Designing a minibinder against an McjB C-terminal domain protein

A site built from both helices and strands asks a binder to cover nonpolar side chains while satisfying the charged groups and exposed backbone beside them. Such a site occurs on the target here, a Nitrospirota protein containing a microcin J25-processing protein McjB C-terminal domain. All structures and changes in binding described below come from computer prediction, with no laboratory measurement.

Target sequence: MSLVRKYRVIVATGVVVVGVRIASRLTSLRRLLGWLLCEMSGDPDERTMEDVAYYVDRWLALFPYNLKGNCFPRALALFFFARRAGLPVQFKCGVMMLNQQLEGHAWLVLDGHVFLEPSSYWQSFTVTVSFPESLVSSSTRSSRIS

Starting binder, 64 residues: KSAFRQFLKNVNGQFARAIFEDFSEDEIDEIIARLRKASKGKSREETNEILRRIIKEIREKRAR

Modelled complex:
């Protein structure tokens, strides 16, 4: 990766991480996801997303929240970049019960598989939000005649 | 005092409402109350299956 491209990725990831953290305080999750959404046609670039995820994680580490709080801005930032990289990811978040307390988590899915998720932690969660909604996959086996 | 307010303390507050964006506070309190009762003595996997079922039931009830 050239020095100029590396610098651009570092700056862009920092701007987006800060931006999503600020925006999440100012608006609802659904509205924010709508702002981040992009329908990009073109060659998908999964390889660039590895670099993006690395720098997003470095930026989040500079401003440590409690550990539970970093997964949401991480997922939001990666959603932004993945969509603009031509990858039709879905943002998902959900809950689980652990030791009689609810825990929350957020992650991305691409083509039915988790995307850039560092562990299998997501597997224990029940999805409560999917964005975009399953409208693209809403064609059911039993089509209704309207 | 409500189970929903307890949940806010356990999850980052700015994202807690997002996780349950589609549910009212009464529905969230119902989910938590049902899950606490049903999950006593159960494994983590059993508890999460119960949670999945409760959420599905409430969503199906709302969709009618």
């Amino acid at each position: 990766m050239s020095l100029v491209r590396k610098y651009r990725v570092i700056v862009a990831t920092g701007v987006v991480v800060v931006g999503v953290r600020i925006a999440s305080r100012l608006t609802s999750l659904r509205r924010l996801l709508g702002w981040l959404l992009c329908e990009m046609s073109g060659d998908p670039d999964e390889r660039t997303m590895e670099d993006v995820a690395y720098y997003v994680d470095r930026w989040l580490a500079l401003f440590p929240y409690n550990l539970k709080g970093n997964c949401f801005p991480r997922a939001l930032a990666l959603f932004f970049f993945a969509r603009r990289a031509g990858l039709p990811v879905q943002f998902k978040c959900g809950v689980m019960m652990l030791n009689q307390q609810l825990e929350g988590h957020a992650w991305l899915v691409l083509d039915g598989h988790v995307f850039l998720e560092p562990s299998s932690y997501w597997q224990s969660f029940t999805v409560t939000v999917s964005f975009p909604e399953s409208l693209v996959s809403s064609s059911t086996r039993s089509s209704r005649i309207s | 005092k409500s189970a929903f307010r307890q949940f806010l303390k356990n999850v980052n507050g700015q994202f807690a409402r997002a996780i349950f964006e589609d549910f009212s506070e009464d529905e969230i309190d119902e989910i938590i109350a049902r899950l606490r009762k049903a999950s006593k003595g159960k494994s983590r996997e059993e508890t999460n299956e119960i949670l999945r079922r409760i959420i599905k039931e409430i969503r199906e009830k709302r969709a009618r």

At the outset, binder helix 2 lays Phe15 and Ile19 against the target's Phe72, while helices 1, 3 and 4 meet the target's stretch from Val95 to Glu103. Each step makes substitutions in the incumbent, the best design so far, and is compared with it. Substituted residues are always the binder's.

Step 1. With Asn10→His and Arg36→Tyr, the design is predicted to bind better and becomes the incumbent. In helix 1, His10 keeps the asparagine's hydrogen bonds to target Lys68 and Gln101 and adds packing against Gln101. In helix 3, Tyr36 turns a glancing contact into packing on target Met97 and a hydrogen bond to the Gln100 backbone. Either ring could account for the gain.

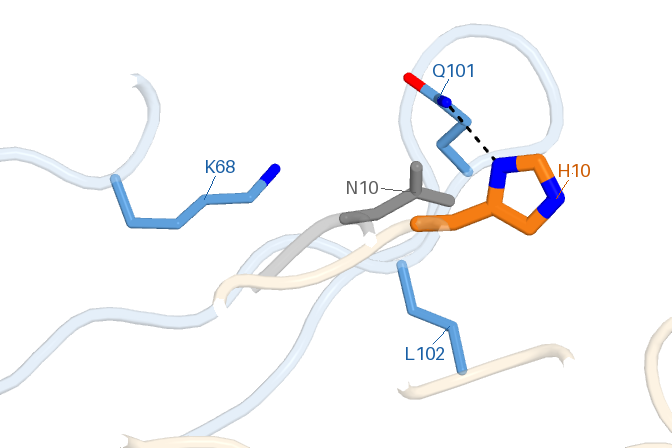
Asn10→His near target Lys68, Gln101 and Leu102, with the old side chain gray, the new one orange and target residues blue. Here and below, any dashes link polar atoms that lie close in one sampled model; only those that persist from model to model count as bonds in the text.

Step 2. Phe15→Arg, Arg17→Ile and Arg44→Leu make predicted affinity fall sharply, and the incumbent stays. No reliable complex emerges, so the new contacts are unknown. Arg17 and Arg44 had little or no hold on the target, whereas Phe15 lay against its Phe72 and Pro73. Placing a charge on that nonpolar surface is the likeliest cause.

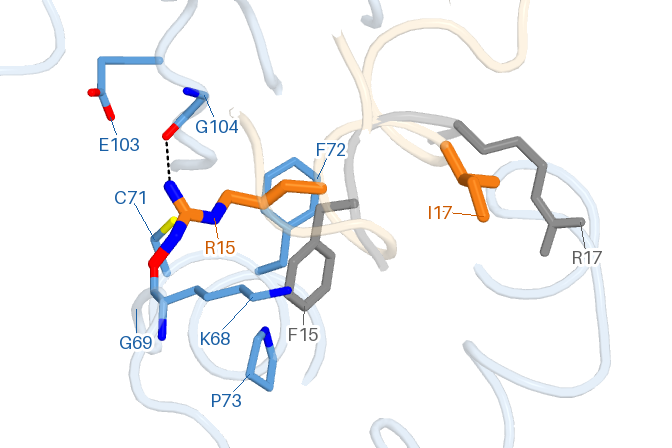
Phe15→Arg and Arg17→Ile, with target Cys71, Phe72 and Pro73.

Step 3. The variant with Phe15→Tyr, Glu21→Gln and Phe23→Asp is predicted to bind worse and is discarded. Its placement on the target is uncertain. It adds a hydroxyl beside target Phe72, neutralizes a loop residue next to target Arg30, and charges one that grazed target Thr128; these effects cannot be separated.

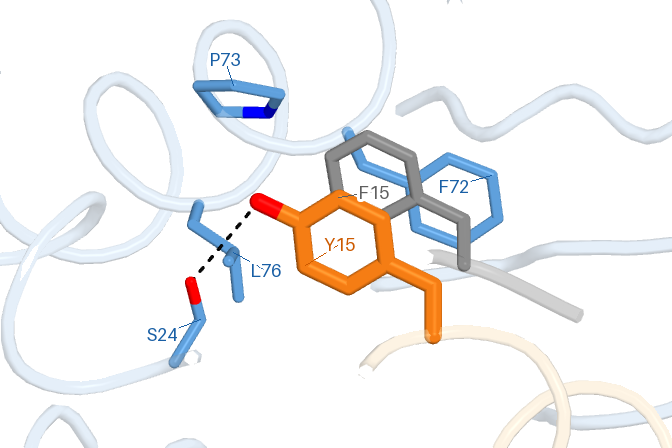
Phe15→Tyr, with target Ser24, Phe72, Pro73 and Leu76.

Step 4. Gln14→Asp, Phe15→Met and Arg52→Lys leave predicted affinity about the same, so none is kept. Met15 still meets target Phe72 and trades Pro73 for Gly104, suggesting that a flexible nonpolar chain can stand in for the ring. Asp14 settles against target Arg25, and Lys52 rests on target Thr126 as the arginine did.

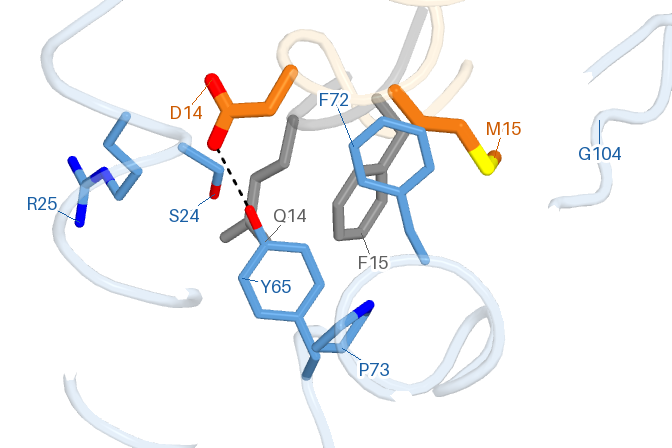
Phe15→Met and Gln14→Asp, with target Arg25, Phe72 and Gly104.

Step 5. After Arg17→Tyr and Phe20→Leu, both in helix 2, predicted affinity falls and the pair is dropped. The complex cannot be modelled with confidence. Arg17 had no lasting contact, while Phe20 covered target Val95, so the smaller leucine may leave that strand poorly covered.

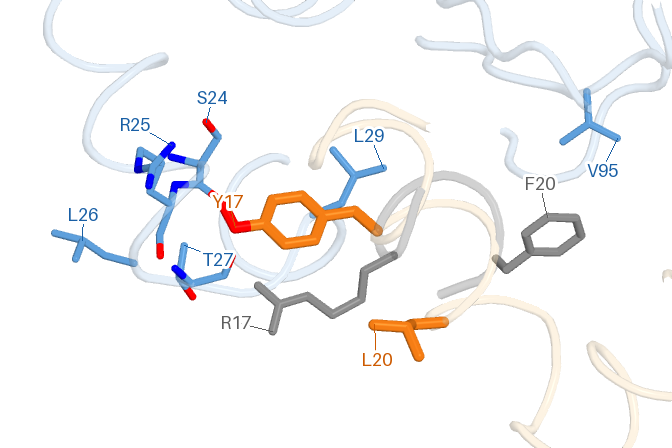
Arg17→Tyr and Phe20→Leu, with target Arg25, Leu29 and Val95.

Step 6. Arg44→Phe alone raises predicted affinity and is carried forward. The arginine, in helix 4, only brushed target Met97 and Leu98; the phenyl ring lies against Met96, Leu98 and Ser124. In this design, covering that largely nonpolar patch probably supplies the gain.

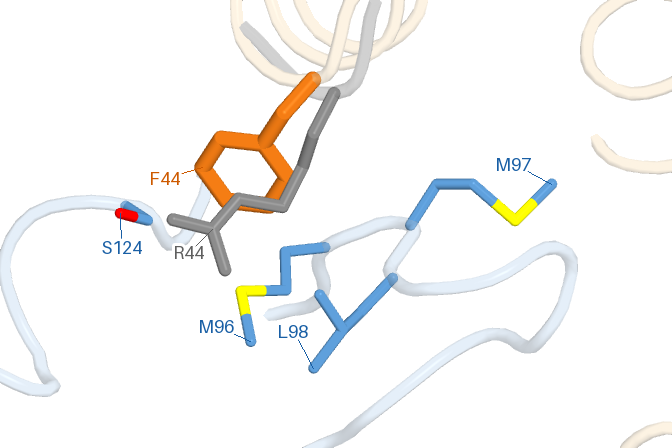
Arg44→Phe, with target Met96, Leu98 and Ser124.

Step 7. Gln14→Pro with Tyr36→Leu is predicted to bind about as well as the incumbent, which remains. Pro14 rests on target Arg25, which the glutamine only skimmed. Leu36 keeps the packing on target Met97 but gives up the hydrogen bond to the Gln100 backbone, which therefore seems dispensable.

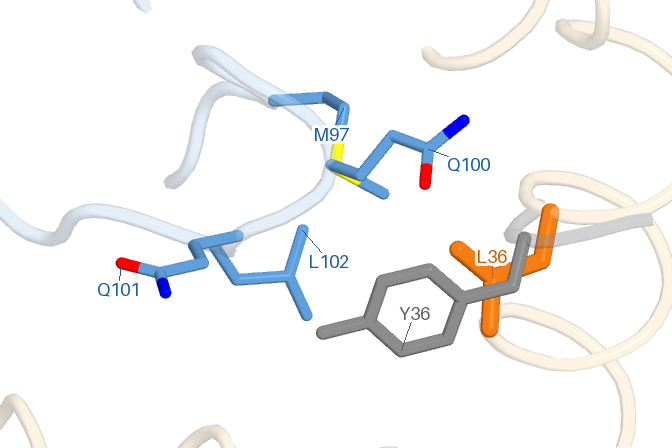
Tyr36→Leu, with target Met97, Gln100 and Leu102.

Step 8. Glu21→Arg and Tyr36→Phe give a design predicted to bind far worse, and neither is retained. No dependable binding geometry is found. Glu21 had hydrogen-bonded to the backbone of target Leu29 and Arg30, and a long positive side chain would suit that spot poorly. Since step 7 tolerates losing the tyrosine hydroxyl, position 21 is the stronger suspect.

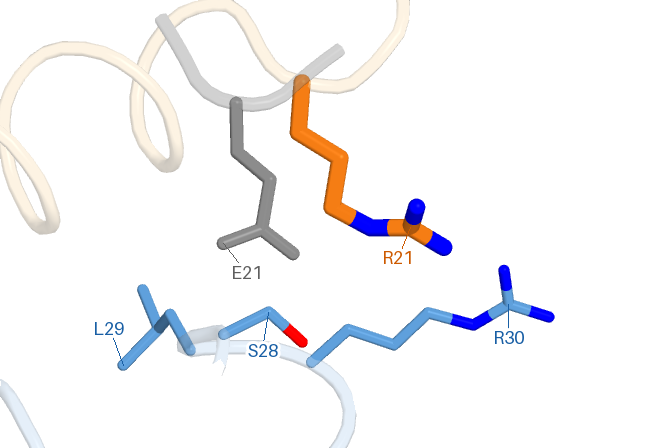
Glu21→Arg, with target Ser28, Leu29 and Arg30.

Step 9. Leu35→Met and Phe44→Trp lower predicted affinity and are rejected. Met35, in helix 3, touches target Met97 as the leucine did, but Trp44 loses Met96 and Leu98, keeping only Ser124. The binder's Tyr36 also lets go of target Met97 and Gln100. The longer or bulkier side chains may push this edge of the interface apart.

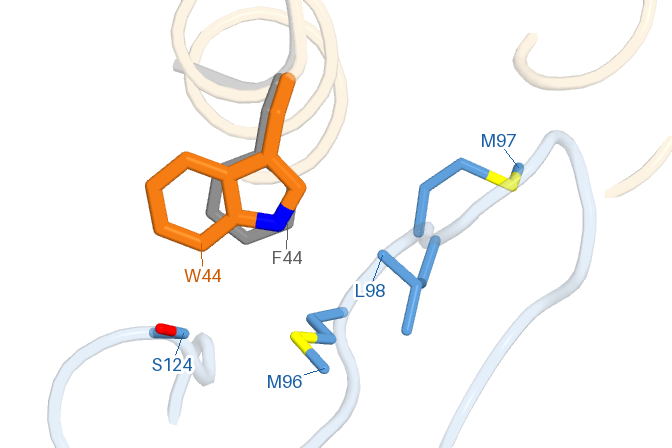
Phe44→Trp, with target Met96, Leu98 and Ser124.

Step 10. With Phe15→Leu and Glu21→Tyr, predicted affinity falls steeply, and the incumbent stands. The model offers no trustworthy arrangement of the two proteins. Branched leucine may fit target Phe72 less well than phenylalanine or methionine, or tyrosine may crowd the backbone that Glu21 bound at target Leu29 and Arg30.

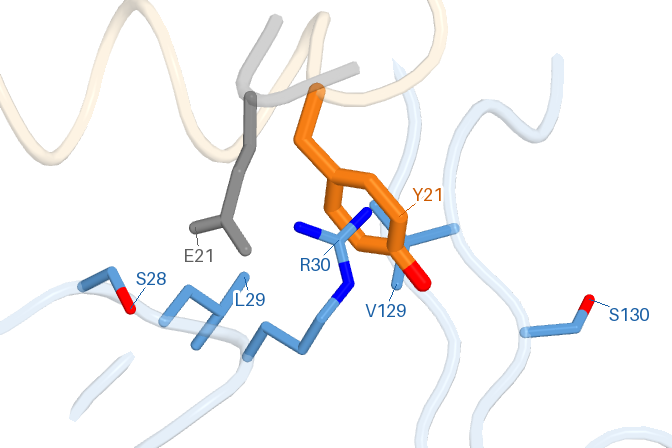
Glu21→Tyr, with target Ser28, Leu29, Arg30 and Val129.

Step 11. Lys1→Pro, Tyr36→Leu and Thr47→Ser together are predicted to bind better, and all are adopted. Position 1 stays clear of the target. Leu36 now only grazes target Met97 and Gln100, while Ser47 preserves the threonine's contact with Met97 and the binder's Asn48 gains one. Smaller side chains may let helix 4 sit closer, though no substitution is isolated.

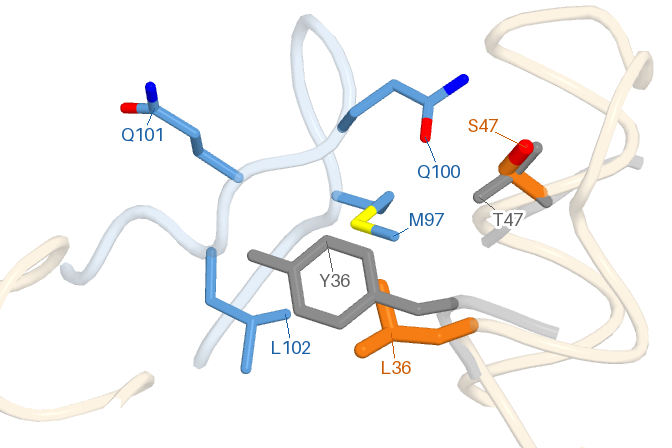
Tyr36→Leu and Thr47→Ser, with target Met97, Gln100 and Leu102.

Step 12. Gln14→Pro by itself leaves predicted affinity essentially unchanged and is not kept. In this incumbent the glutamine hydrogen-bonds to target Ser24, whereas proline merely brushes Arg25. An exposed hydrogen bond competes with water, which may be why losing it costs so little.

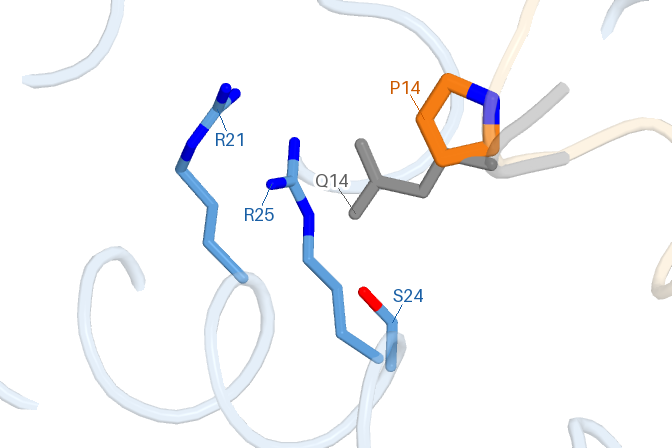
Gln14→Pro, with target Arg21, Ser24 and Arg25.

Step 13. Predicted affinity rises with Asn12→Gly, Leu35→Ala and Phe44→Arg, giving a new incumbent. Local contacts do not explain this: Gly12, in a loop, leaves target Asn66, Ala35 scarcely reaches Met97, and Arg44 retains only Leu98. Elsewhere, the binder's Phe15 shifts from target Pro73 toward Cys71 and Gly104. The binder may have reseated itself, offsetting the ring lost at position 44.

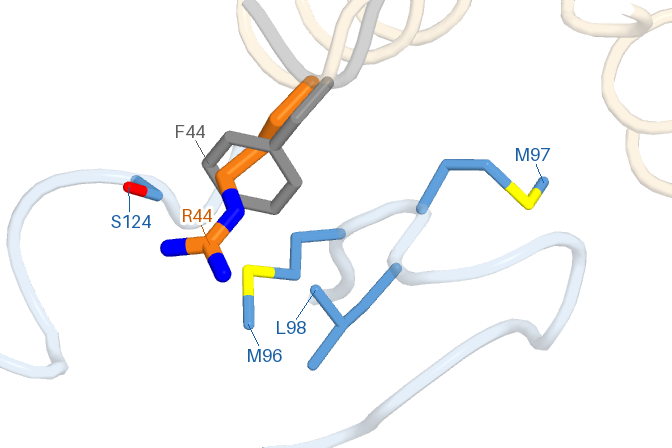
Phe44→Arg, with target Met96, Leu98 and Ser124.

Step 14. The design carrying Phe15→Tyr and Ile55→Leu is predicted to bind much worse and is set aside. Phe15 had nestled among target Cys71, Phe72, Gly104, His105 and Ala106; Tyr15 lies instead against Ser24, Phe72 and Pro73. Leu55 keeps the isoleucine's contact with target Thr126, so the likelier explanation is that the pocket does not accommodate a hydroxyl.

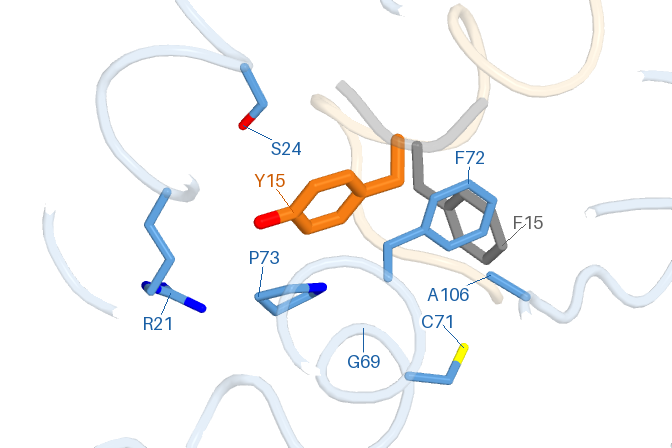
Phe15→Tyr, with target Ser24, Cys71, Phe72, Pro73 and Ala106.

Step 15. Ala35→Met, Leu51→Phe and Ala63→Val cause a large fall in predicted affinity, and the incumbent is kept. The binder has no well-defined position. Leu51, in helix 4, had fitted against target Val95, Met96 and Leu102, and a ring there could overfill the space, as could Met35 beside target Met97. Ala63 had no contact to lose.

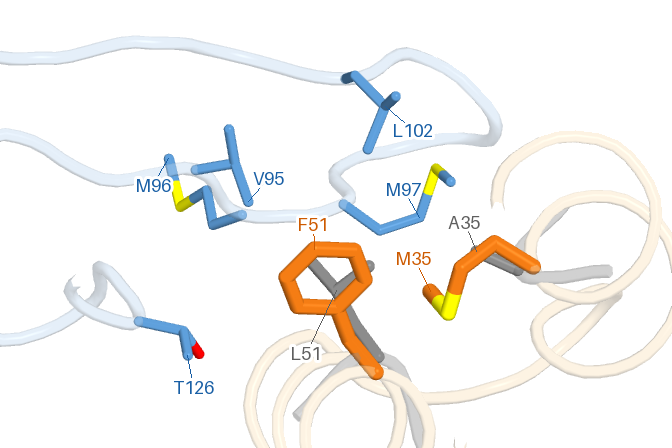
Leu51→Phe and Ala35→Met, with target Val95, Met96, Met97 and Leu102.

Step 16. Ala38→Gly makes no appreciable difference to predicted affinity, and the alanine stays. Neither residue at this helix 3 position makes a lasting contact with the target.

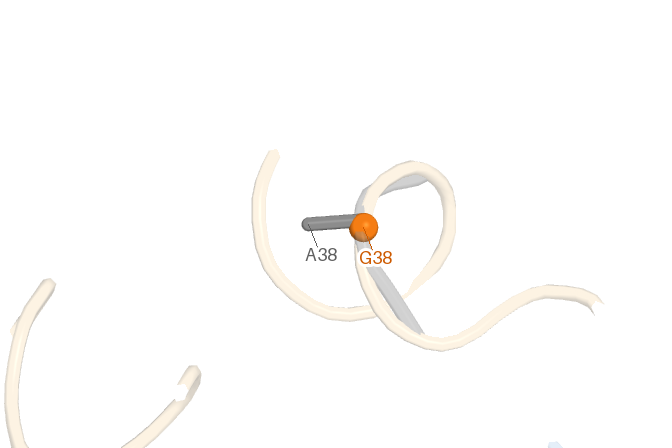
Ala38→Gly, with no target residue near enough to be drawn.

Step 17. Trimming helix 3 with Ile28→Ala and Ile32→Val gives a design predicted to bind better, which becomes the incumbent. Position 28 remains off the target, and Val32 meets target Leu102 as the isoleucine did. The binder's Asn48 regains target Met97 while its Leu36 loses it. These contacts give no clear reason; altered packing within the binder is one possibility.

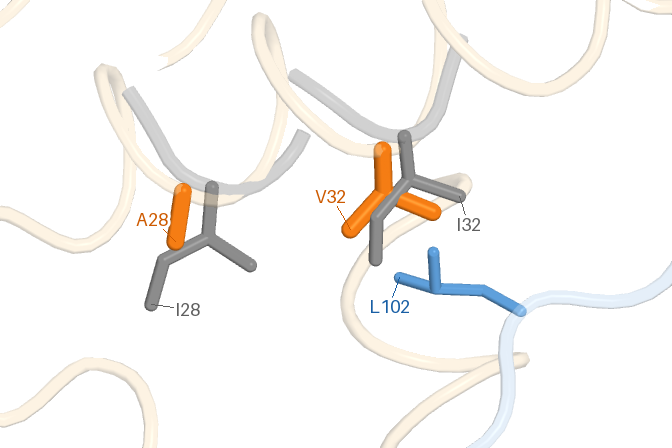
Ile32→Val and Ile28→Ala, with target Leu102.

Step 18. Under Glu21→Ala and Arg52→Lys, predicted affinity holds roughly level, and the incumbent remains. Alanine forfeits the hydrogen bonds to the backbone of target Leu29 and Arg30, and the salt bridge to Arg30. Lys52 packs more closely on target Thr126 and the binder's Arg44 bonds to target Ser124, perhaps compensating. Glutamate thus appears dispensable, and the falls in steps 8 and 10 may owe more to what replaced it.

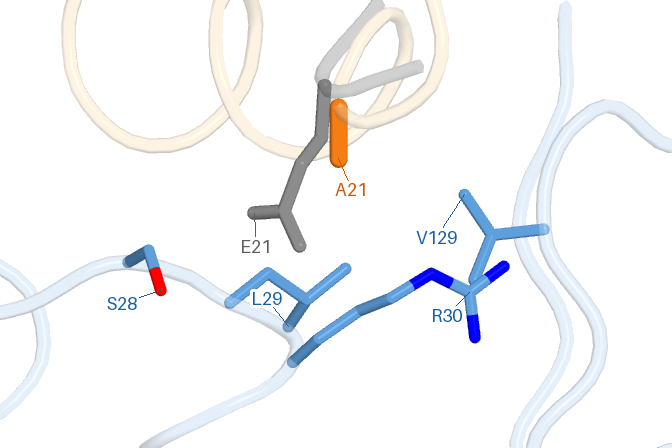
Glu21→Ala, with target Ser28, Leu29, Arg30 and Val129.

Step 19. Phe7→Met, Ala18→Ile and Leu36→Gly are predicted to bind far worse as a set and are not adopted. Met7 keeps target Leu102 but loses Val95, and Gly36 exchanges packing on target Gln101 for a backbone hydrogen bond to Gln100. Ile18 meets target Leu29 and Phe72 as alanine did, yet its bulk may displace helix 2, since the binder's Phe15 loses target Cys71. The binder's His10 also parts from target Glu103.

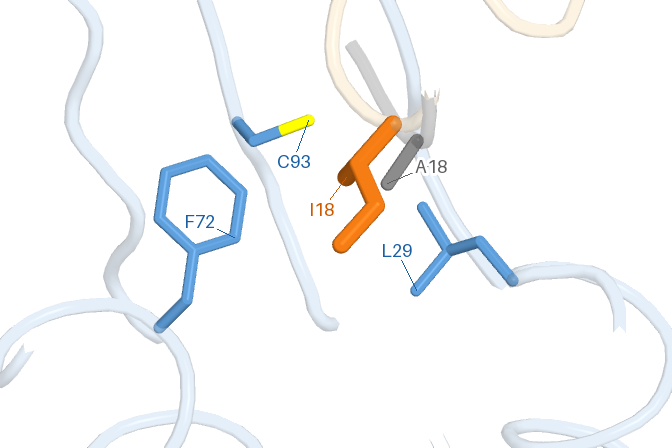
Ala18→Ile, with target Leu29, Phe72 and Cys93.

The best design overall is that of step 17, which has a confidently modelled interface and is predicted to bind far better than the start. It carries Lys1→Pro, Asn10→His, Asn12→Gly, Ile28→Ala, Ile32→Val, Leu35→Ala, Arg36→Leu and Thr47→Ser.

Final sequence: PSAFRQFLKHVGGQFARAIFEDFSEDEADEIVARALKASKGKSREESNEILRRIIKEIREKRAR

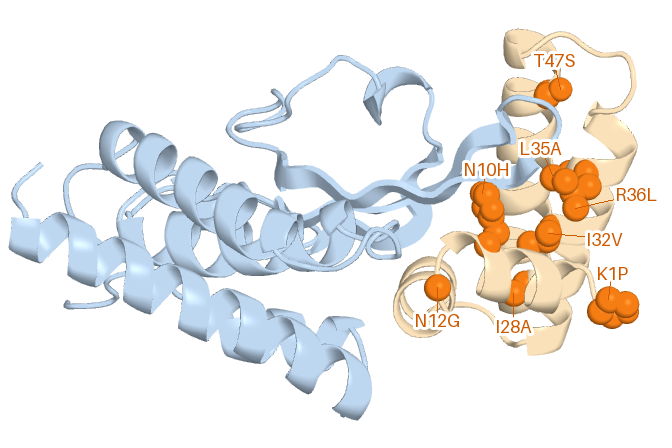
The final complex, with the target pale blue, the binder pale orange and side chains that differ from the start as orange spheres.

The predictions favor a closely fitted nonpolar center. Binder position 15 suits phenylalanine, or possibly methionine, in the pocket by target Phe72, with a small Ala18 alongside. Binder Phe7, Ile19, Phe20 and Leu51 cover target Val95, and all but Ile19 also reach Leu102. Near target Met97 and Leu102, modest side chains at binder positions 32, 35 and 47 accompany the gains. Phenylalanine at 44 helps in one setting, but arginine serves in the final design.

Polar contacts surround this center. Binder Ile19 and Arg59 hydrogen-bond to target Thr128, Asn48 to the Met97 backbone and His10 to Glu103, while binder Glu21 and Asp22 pair with target Arg30. Position 14 is permissive, and position 21 accepts alanine. The predictions disfavor a charge or hydroxyl at 15, a large or positive residue at 21, smaller replacements for the rings at 7 and 20, and added bulk at 18, 35 or 51, although each of these warnings rests on substitutions tested in combination.